# A nanobody against a fungal inhibitor I9 domain

The target is an inhibitor I9 domain-containing protein from Agaricomycetes.

Target sequence: MSTQSTACIVVFKDHATQDQIDRYAEQINGGGGAVTARYDSVLKGFAATLTASQLQSFQGDDIIQYIEPDQVITIAPPGSDVQ

Starting nanobody, numbered sequentially along the chain: QVQLVESGGGLVQAGDSLRLSCAASGRTSSIRLVAWFRQAPGKEREFVAAILWRAGLAYYADSVRGRFTISKDNAKNTVNLRMNSLKSEDTAIYYCAAAVRFPRDDGFGPDGWDYWGQGTQVTVSS

The two are predicted to dock like this:
């Protein structure tokens, strides 16, 4: 399934508990994605491959601050795009 | 390629404030994070603060939390470090670094960063 998973960084809000974060990691690993790195020192979150369904679901969740693609992209300064 | 140029270092007294700037140029759209590191004589380079390039969310080492503020000026592609309540322990060469993907090291150690500036000296006298 060549395009069903997307490498992402998932950043949690400050009030997210370790139990909540662990449940997301378990859900990802058990549901066709994969957690590839965990962050707890500088920020709360993880690097993961997410299925399209997981990505869509997680973007609506209250305890998630931010999700972005974890792949190299090229975007020039404002007013140009060289990707 | 991305180029990073630091400025704003200098000699100040304990308790003073100082503002460092990191001007980014080149393929800046490839950047995911920018961070400030510092290296005191005889010590390893250590993480100070980071900012998510697109989201603008800021993160800090415990030793500077509450005293330092990292911010991004999108119009100038410049990342600033405002350093308040400076201490002699803050004396170091300060480096700006950029990563084109998130570092895999939880502590954001220096090995995961793709581009580095030349450094700017900050000296805090008592």
């Amino acid at each position: 399934m060549s395009t069903q998973s997307t490498a992402c960084i998932v950043v949690f809000k400050d009030h997210a508990t370790q139990d909540q974060i662990d449940r997301y990691a378990e859900q990802i690993n058990g549901g066709g994605g994969a957690v590839t790195a965990r962050y707890d020192s500088v920020l709360k979150g993880f690097a993961a491959t997410l299925t399209a369904s997981q990505l869509q679901s997680f973007q609506g969740d209250d305890i998630i601050q931010y999700i972005e693609p974890d792949q190299v992209i090229t975007i020039a300064p404002p007013g140009s795009d060289v990707q | 390629q991305v180029q990073l140029v630091e400025s704003g270092g200098g000699l100040v007294q304990a308790g003073d404030s100082l503002r460092l700037s990191c001007a980014a140029s080149g393929r800046t759209s490839s950047i995911r994070l920018v961070a400030w590191f510092r290296q005191a004589p005889g010590k390893e380079r250590e993480f100070v603060a980071a900012i998510l390039w697109r989201a603008g969310l800021a993160y800090y080492a415990d030793s500077v939390r509450g005293r330092f503020t990292i911010s991004k000026d999108n119009a100038k592609n410049t990342v600033n470090l405002r350093m308040n309540s400076l201490k002699s322990e803050d004396t170091a060469i300060y480096y700006c670094a950029a990563a084109v993907r998130f570092p895999r090291d939880d502590g954001f150690g220096p090995d995961g960063w793709d581009y580095w500036g030349q450094g700017t000296q900050v000296t805090v006298s008592s």

All structures and binding changes here are computed predictions, not laboratory measurements.

## CDR3 and its target contacts

Q: What does L57→I + F102→L + D106→G do to the starting nanobody?

A: It makes a far poorer predicted binder, with no reliable pose, so the start is kept. In CDR2, L57 lay against target Q65 and Y66. In CDR3, F102 covered target I9 and E68, while D106 hydrogen-bonded to the target backbone at D40 and S41. Glycine cannot supply those side-chain bonds, but any of the edits could be responsible.

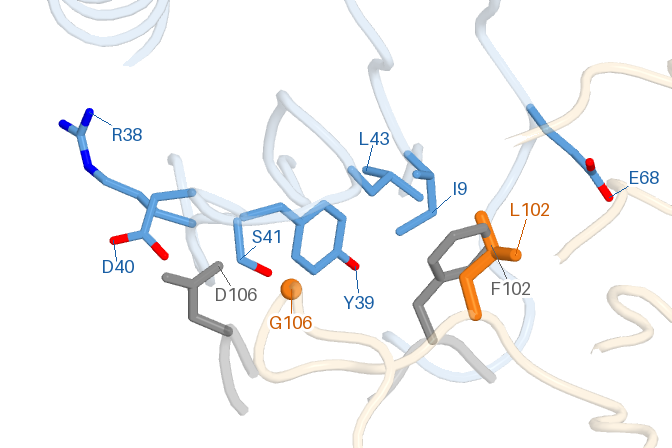
D106→G and F102→L near target I9, D40, S41 and E68, with old side chains gray, new ones orange and target residues blue. Throughout, dashed lines are the polar contacts of just the one model drawn; the text follows the consensus of the predictions, so the two can differ.

Q: How does F102→W + G107→R, both in CDR3, fare?

A: The pair is expected to help and becomes the best design so far. W102 keeps target I9 and E68 under a larger ring, while R107 only grazes target S41. The pose shifts: CDR1's R32 trades its salt bridge from target E68 to D70, and CDR2's R54 settles against E68. Tryptophan's broader surface is a plausible cause, though it is not tested alone.

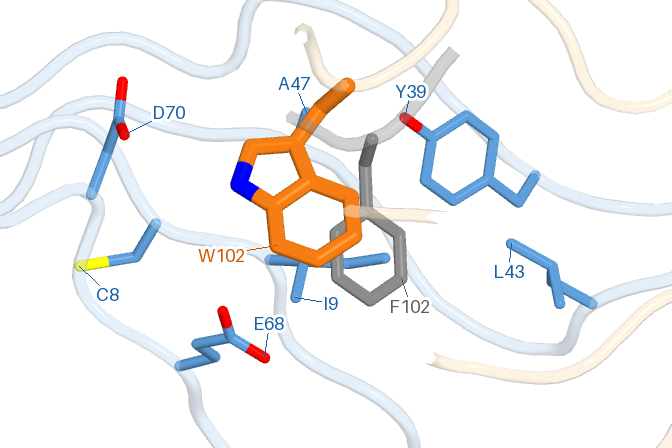
F102→W beside target I9, E68 and D70.

Q: What about D105→I, also in CDR3?

A: This is expected to hurt badly and is dropped. Either side chain only brushes target Y39, but neighboring contacts change. Binder P103 stops resting on Y39, and D106 loses its hydrogen bond to the backbone of target V42. The effect may pass through the loop's shape.

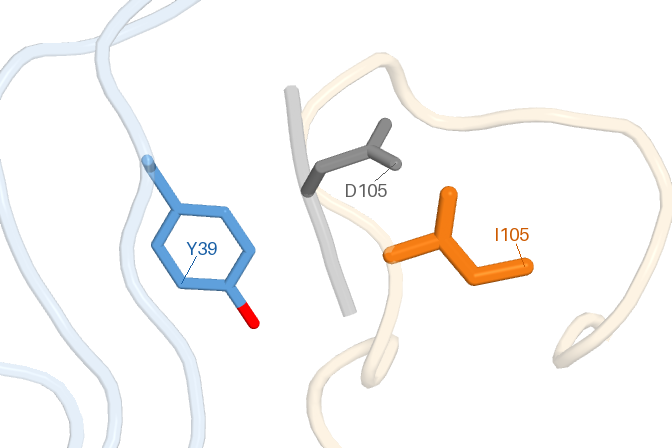
D105→I near target Y39.

Q: What follows from L57→I + W102→F?

A: The candidate is a poorer predicted binder than the best design so far. I57 still meets target Q65 and Y66, whereas F102 keeps target I9 but loses E68. This suggests a role for the larger ring, although the branched isoleucine may also matter.

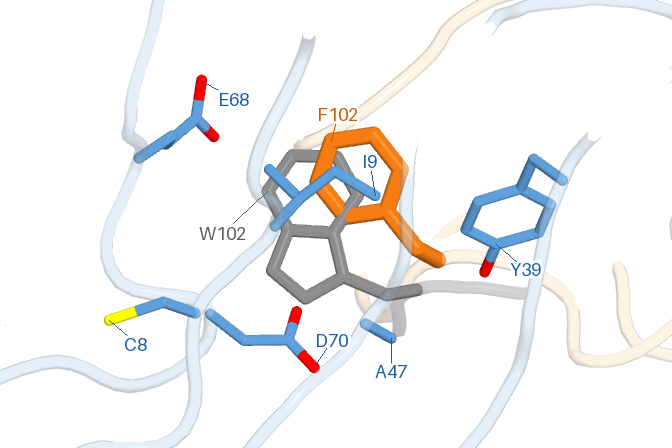
W102→F with target I9, E68 and D70.

Q: And W102→Y + D105→Y?

A: The result is a much poorer predicted binder with no dependable pose. Tyrosine may not reproduce tryptophan's fit over target I9 and E68. However, position 105, near target Y39, has already proved sensitive, so the cause stays open.

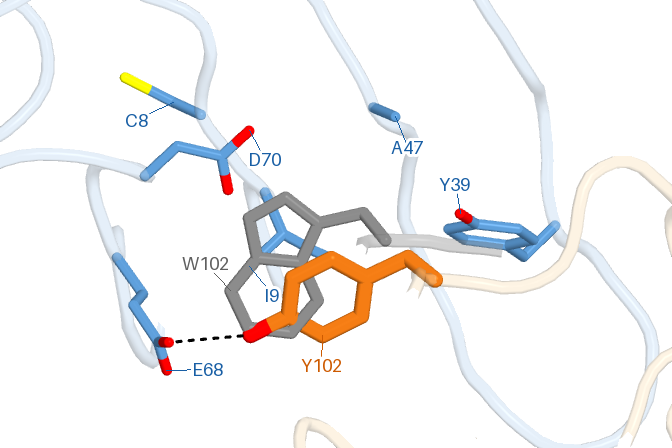
W102→Y with target I9, Y39 and E68.

## CDR2 and its neighbors around target Y66

Q: What does A55→S do in CDR2?

A: It is expected to hurt, and alanine stays. Both residues sit against target Y66, whose ring may prefer a small nonpolar neighbor to a hydroxyl. Binder D106 also loses hydrogen bonds to the backbone of target V42 and L43, a distant change that the local contact does not explain.

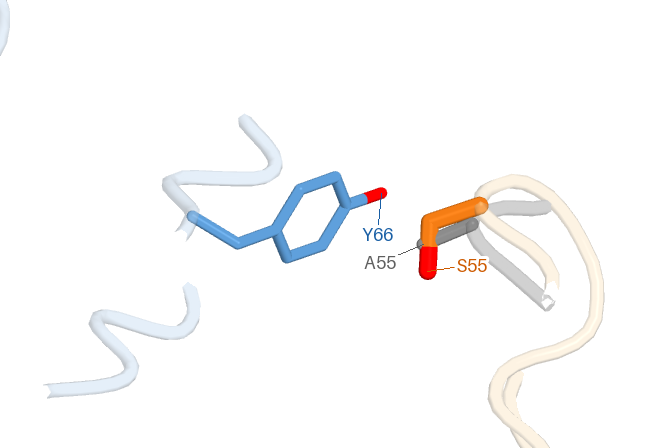
A55→S against target Y66.

Q: How does R32→N + A55→Y + Y59→M compare?

A: This candidate is a far poorer predicted binder, and its placement is uncertain. Asparagine cannot replace R32's salt bridge to target D70, and tyrosine adds bulk where A55 met target Y66. Methionine replaces the ring that lay on target V42 and L43. These effects cannot be separated.

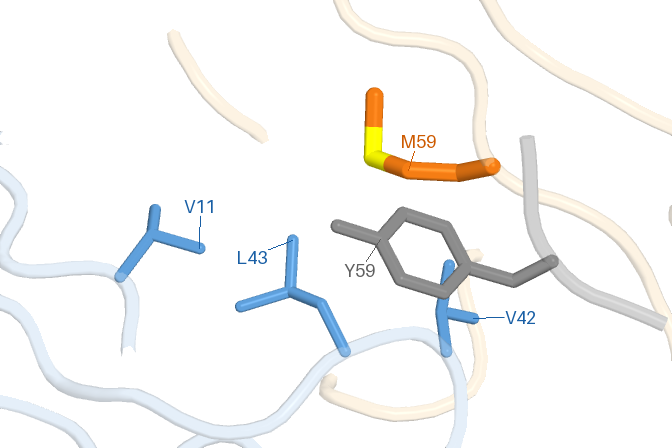
Y59→M near target V11, V42 and L43.

Q: What comes of S29→M + L52→F + D106→K?

A: Together they are expected to hurt and are set aside. Position 29, in CDR1, makes no lasting target contact either way. CDR2's F52 reaches beyond target Y66 to I9, V11 and L43. K106 removes a like-charge pairing with target D40, but gives up aspartate's hydrogen bonds along the target's D40–L43 backbone, leaving a backbone-to-backbone bond with D40. That loss may outweigh the added packing.

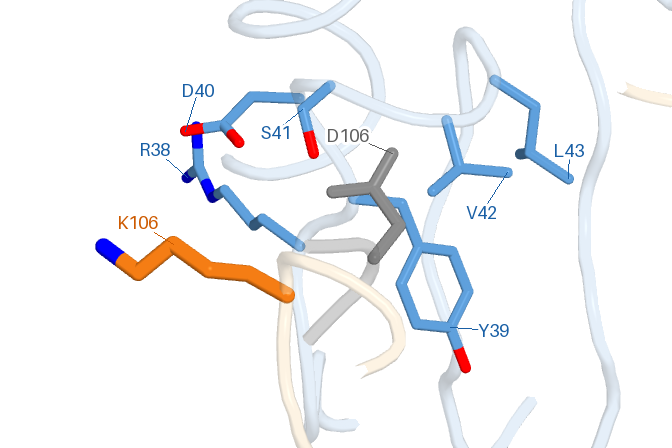
D106→K beside the target's R38–L43 stretch.

## Along the target's Y39–L43 loop

Q: What happens with L52→I + D105→I + F108→L?

A: This is a better predicted binder, and all three edits enter the best design so far. I52 stays on target Y66, and I105 skims target A37 and Y39. In CDR3, L108 rests on target Y39 and V42, where phenylalanine met V42 and L43. Binder W102 adds target C8 and a hydrogen bond to E68's backbone, and D106 bonds to the backbone of target R38. D105→I was unfavorable alone, so its effect may depend on its companions, or they may compensate for it.

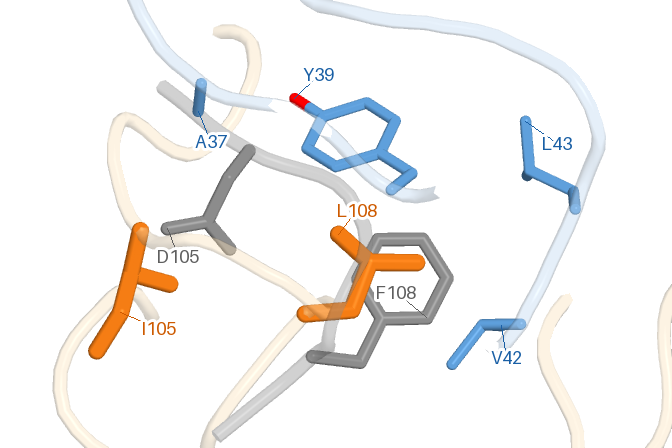
F108→L and D105→I near target A37, Y39, V42 and L43, with the old binder laid onto the new pose.

Q: What is the effect of W102→R + R107→M?

A: The pair is expected to hurt severely, leaving no trustworthy pose. W102 spanned target C8, I9, E68 and D70, with hydrogen bonds to the last two. R107 lay against target S41 and paired its backbone with target R38. Arginine at 102 might suit the acidic residues, but probably replaces the ring's packing poorly. M107 could contribute too.

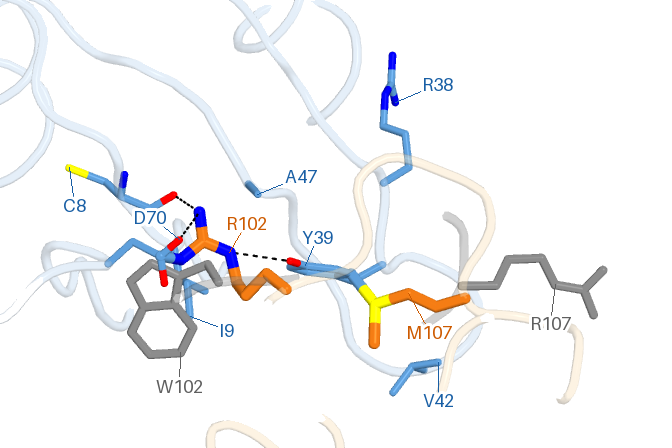
W102→R and R107→M with target I9, R38, Y39 and D70.

Q: What does Y59→G do at the end of CDR2?

A: It yields a better predicted binder, now the best design so far. Tyrosine leaned on target L43, while glycine hardly reaches V42 or L43. The gains lie nearby: framework Y60 forms a backbone-to-backbone hydrogen bond with target V42, framework R65 bonds to the backbone of target S41, and binder I52 reaches target I9. Removing the ring probably lets the backbones approach.

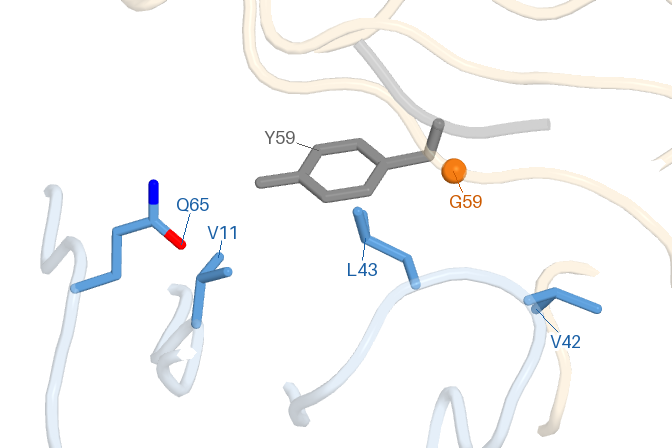
Y59→G near target V42 and L43.

Q: How about L57→I + W102→F + L108→F?

A: This candidate is a much poorer predicted binder. I57 keeps target Q65 and Y66, and F108 keeps target Y39, V42 and L43. F102 loses target C8 and the hydrogen bond to E68's backbone, consistent with phenylalanine's smaller ring and lack of a ring NH. Position 102 shows the clearest loss, but is not isolated.

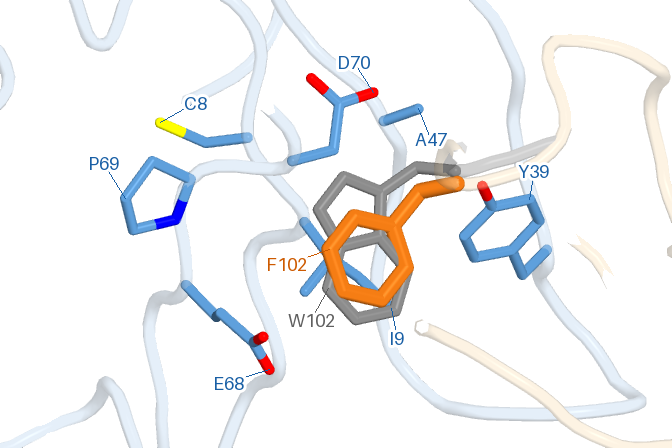
W102→F with target C8, I9, E68 and D70.

Q: And L108→R on its own?

A: It is expected to hurt greatly, so leucine stays. L108 nestled among target Y39, V42 and L43, whereas arginine finds no stable partner. Binder I105 moves onto Y39 and V42, but Y60 loses its bond to V42, and D106 and R107 lose theirs to target R38. This largely hydrophobic patch appears unsuited to a charge.

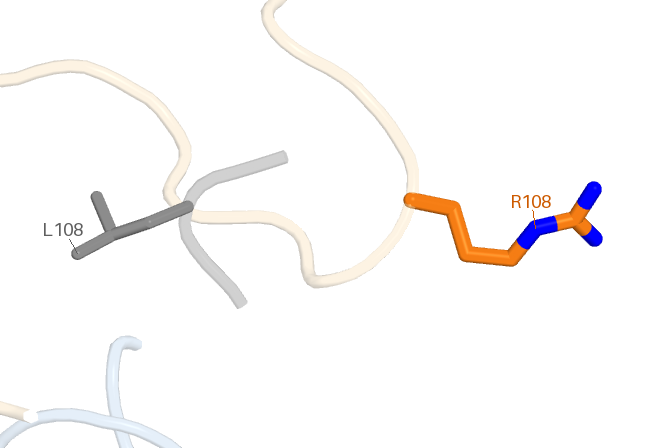
L108→R with the old binder laid onto the new pose and no target residue close enough to draw.

## CDR2 and CDR3 side chains across the interface

Q: What does I52→G + A55→V do in CDR2?

A: It gives a far poorer predicted binder without a credible pose. Glycine removes the side chain that bridged target I9 and Y66, and valine may crowd Y66 where alanine fitted. Either could explain the result.

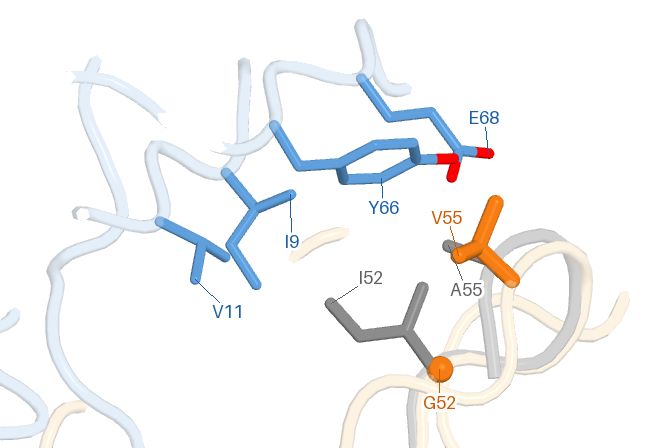
I52→G and A55→V near target I9 and Y66, with the variant laid onto the earlier design's pose.

Q: How does R101→G + R107→L fare in CDR3?

A: Predicted binding is about the same, and the edits are not adopted. Position 101 only grazes target D70 either way. R107 met target R38's backbone and D40, whereas L107 lies on target Y39 and V42. Binder I52, L57 and L108 gain packing, while Y60, R65 and D106 lose hydrogen bonds to the target backbone. The changes may roughly cancel.

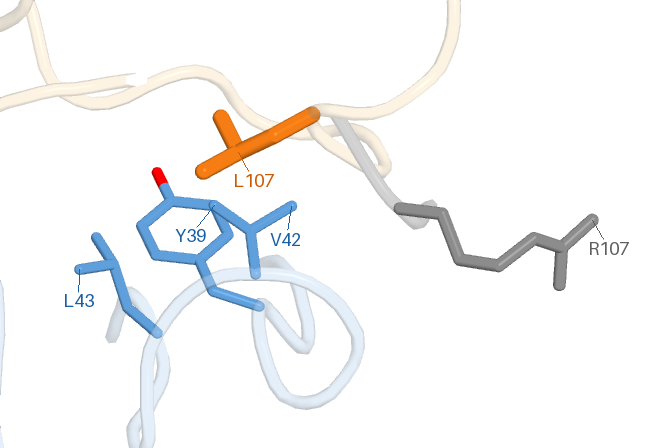
R107→L near target Y39, V42 and L43, with the old binder laid onto the new pose.

Q: What about I105→M?

A: It is expected to make little difference, and isoleucine is kept. Both nonpolar side chains merely skim target A37 and Y39, which may explain the tolerance. Binder R32 gains a salt bridge to target E68 without evident benefit.

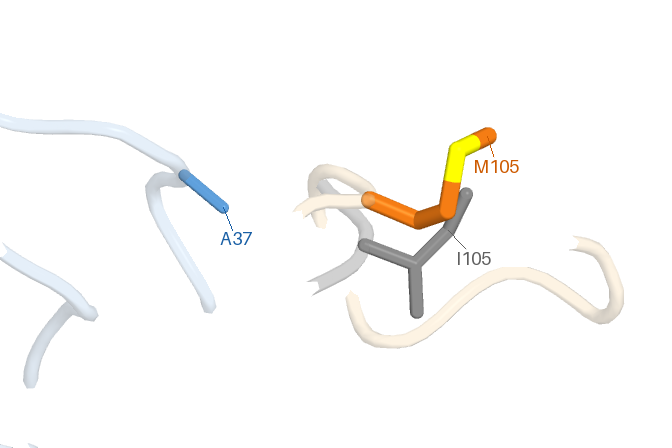
I105→M near target A37.

Q: What results from L57→G + I105→F?

A: These edits are expected to hurt substantially, and no reliable pose emerges. Glycine strips away L57's packing against target Q65 and Y66. Phenylalanine brings a rigid ring near target A37 and Y39, so it may share responsibility.

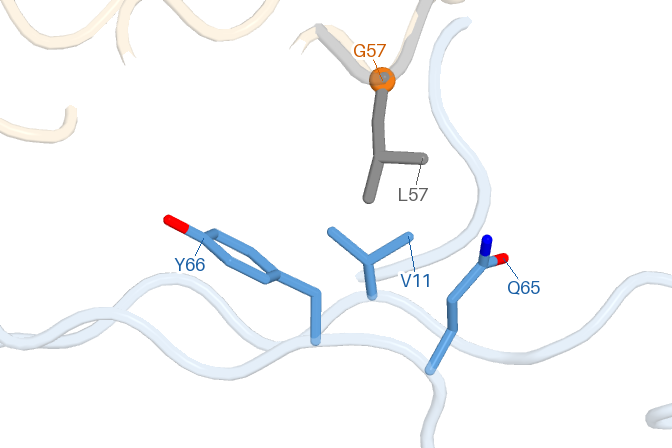
L57→G near target Q65 and Y66, with the variant laid onto the earlier design's pose.

Q: What does A55→S + W102→I + P103→L do?

A: The candidate is a far poorer predicted binder and is dropped. S55 still meets target Y66, but binder I52 no longer does. I102 keeps target C8 and I9 while losing E68 and D70. L103 touches target A7, in place of proline's backbone hydrogen bond to target Y39. CDR3 seems less well anchored, though A55→S was already unfavorable alone.

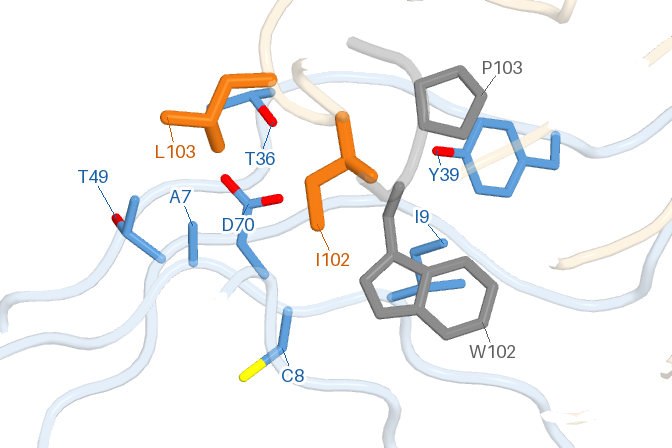
W102→I and P103→L with target A7, C8, I9, Y39 and D70.

## The complex as a whole

The best design overall carries L52→I + Y59→G + F102→W + D105→I + G107→R + F108→L. It is a far better predicted binder than the start, with a confidently modelled interface.

Final sequence: QVQLVESGGGLVQAGDSLRLSCAASGRTSSIRLVAWFRQAPGKEREFVAAIIWRAGLAGYADSVRGRFTISKDNAKNTVNLRMNSLKSEDTAIYYCAAAVRWPRIDRLGPDGWDYWGQGTQVTVSS

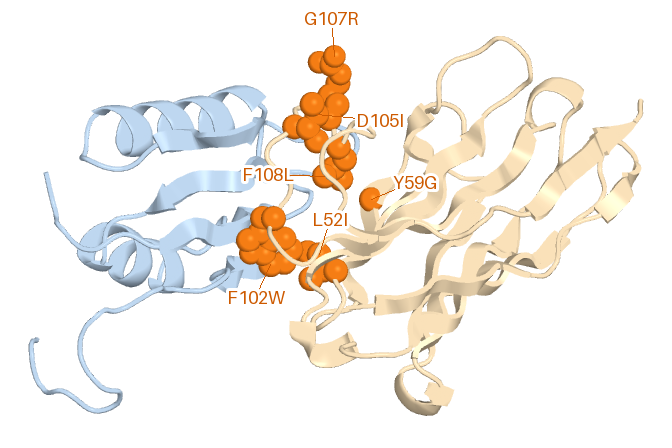
The final complex, with the target pale blue, the binder pale orange and side chains that differ from the start as orange spheres.

## What this target wants

The predictions favor tryptophan at binder position 102, covering target C8, I9, E68 and D70 and hydrogen-bonding to E68's backbone. Binder R32 and R54 complement this acidic edge with salt bridges to D70 and E68. Around target Y66, they favor nonpolar CDR2 side chains: isoleucine at 52, a small alanine at 55 and leucine at 57.

Target Y39, V42 and L43 suit a hydrophobic residue at binder 108, preferably leucine, with framework F47 also against V42. Glycine at 59 appears to let binder Y60 and R65 reach the target's loop backbone, while P103, D106 and R107 hydrogen-bond along target R38 and Y39. Position 105 accepts isoleucine or methionine in this setting.

The predictions argue against arginine at 108 and serine at 55. They also discourage replacing W102 or D106, or shrinking 52 or 57 to glycine, although that evidence comes only from combined edits.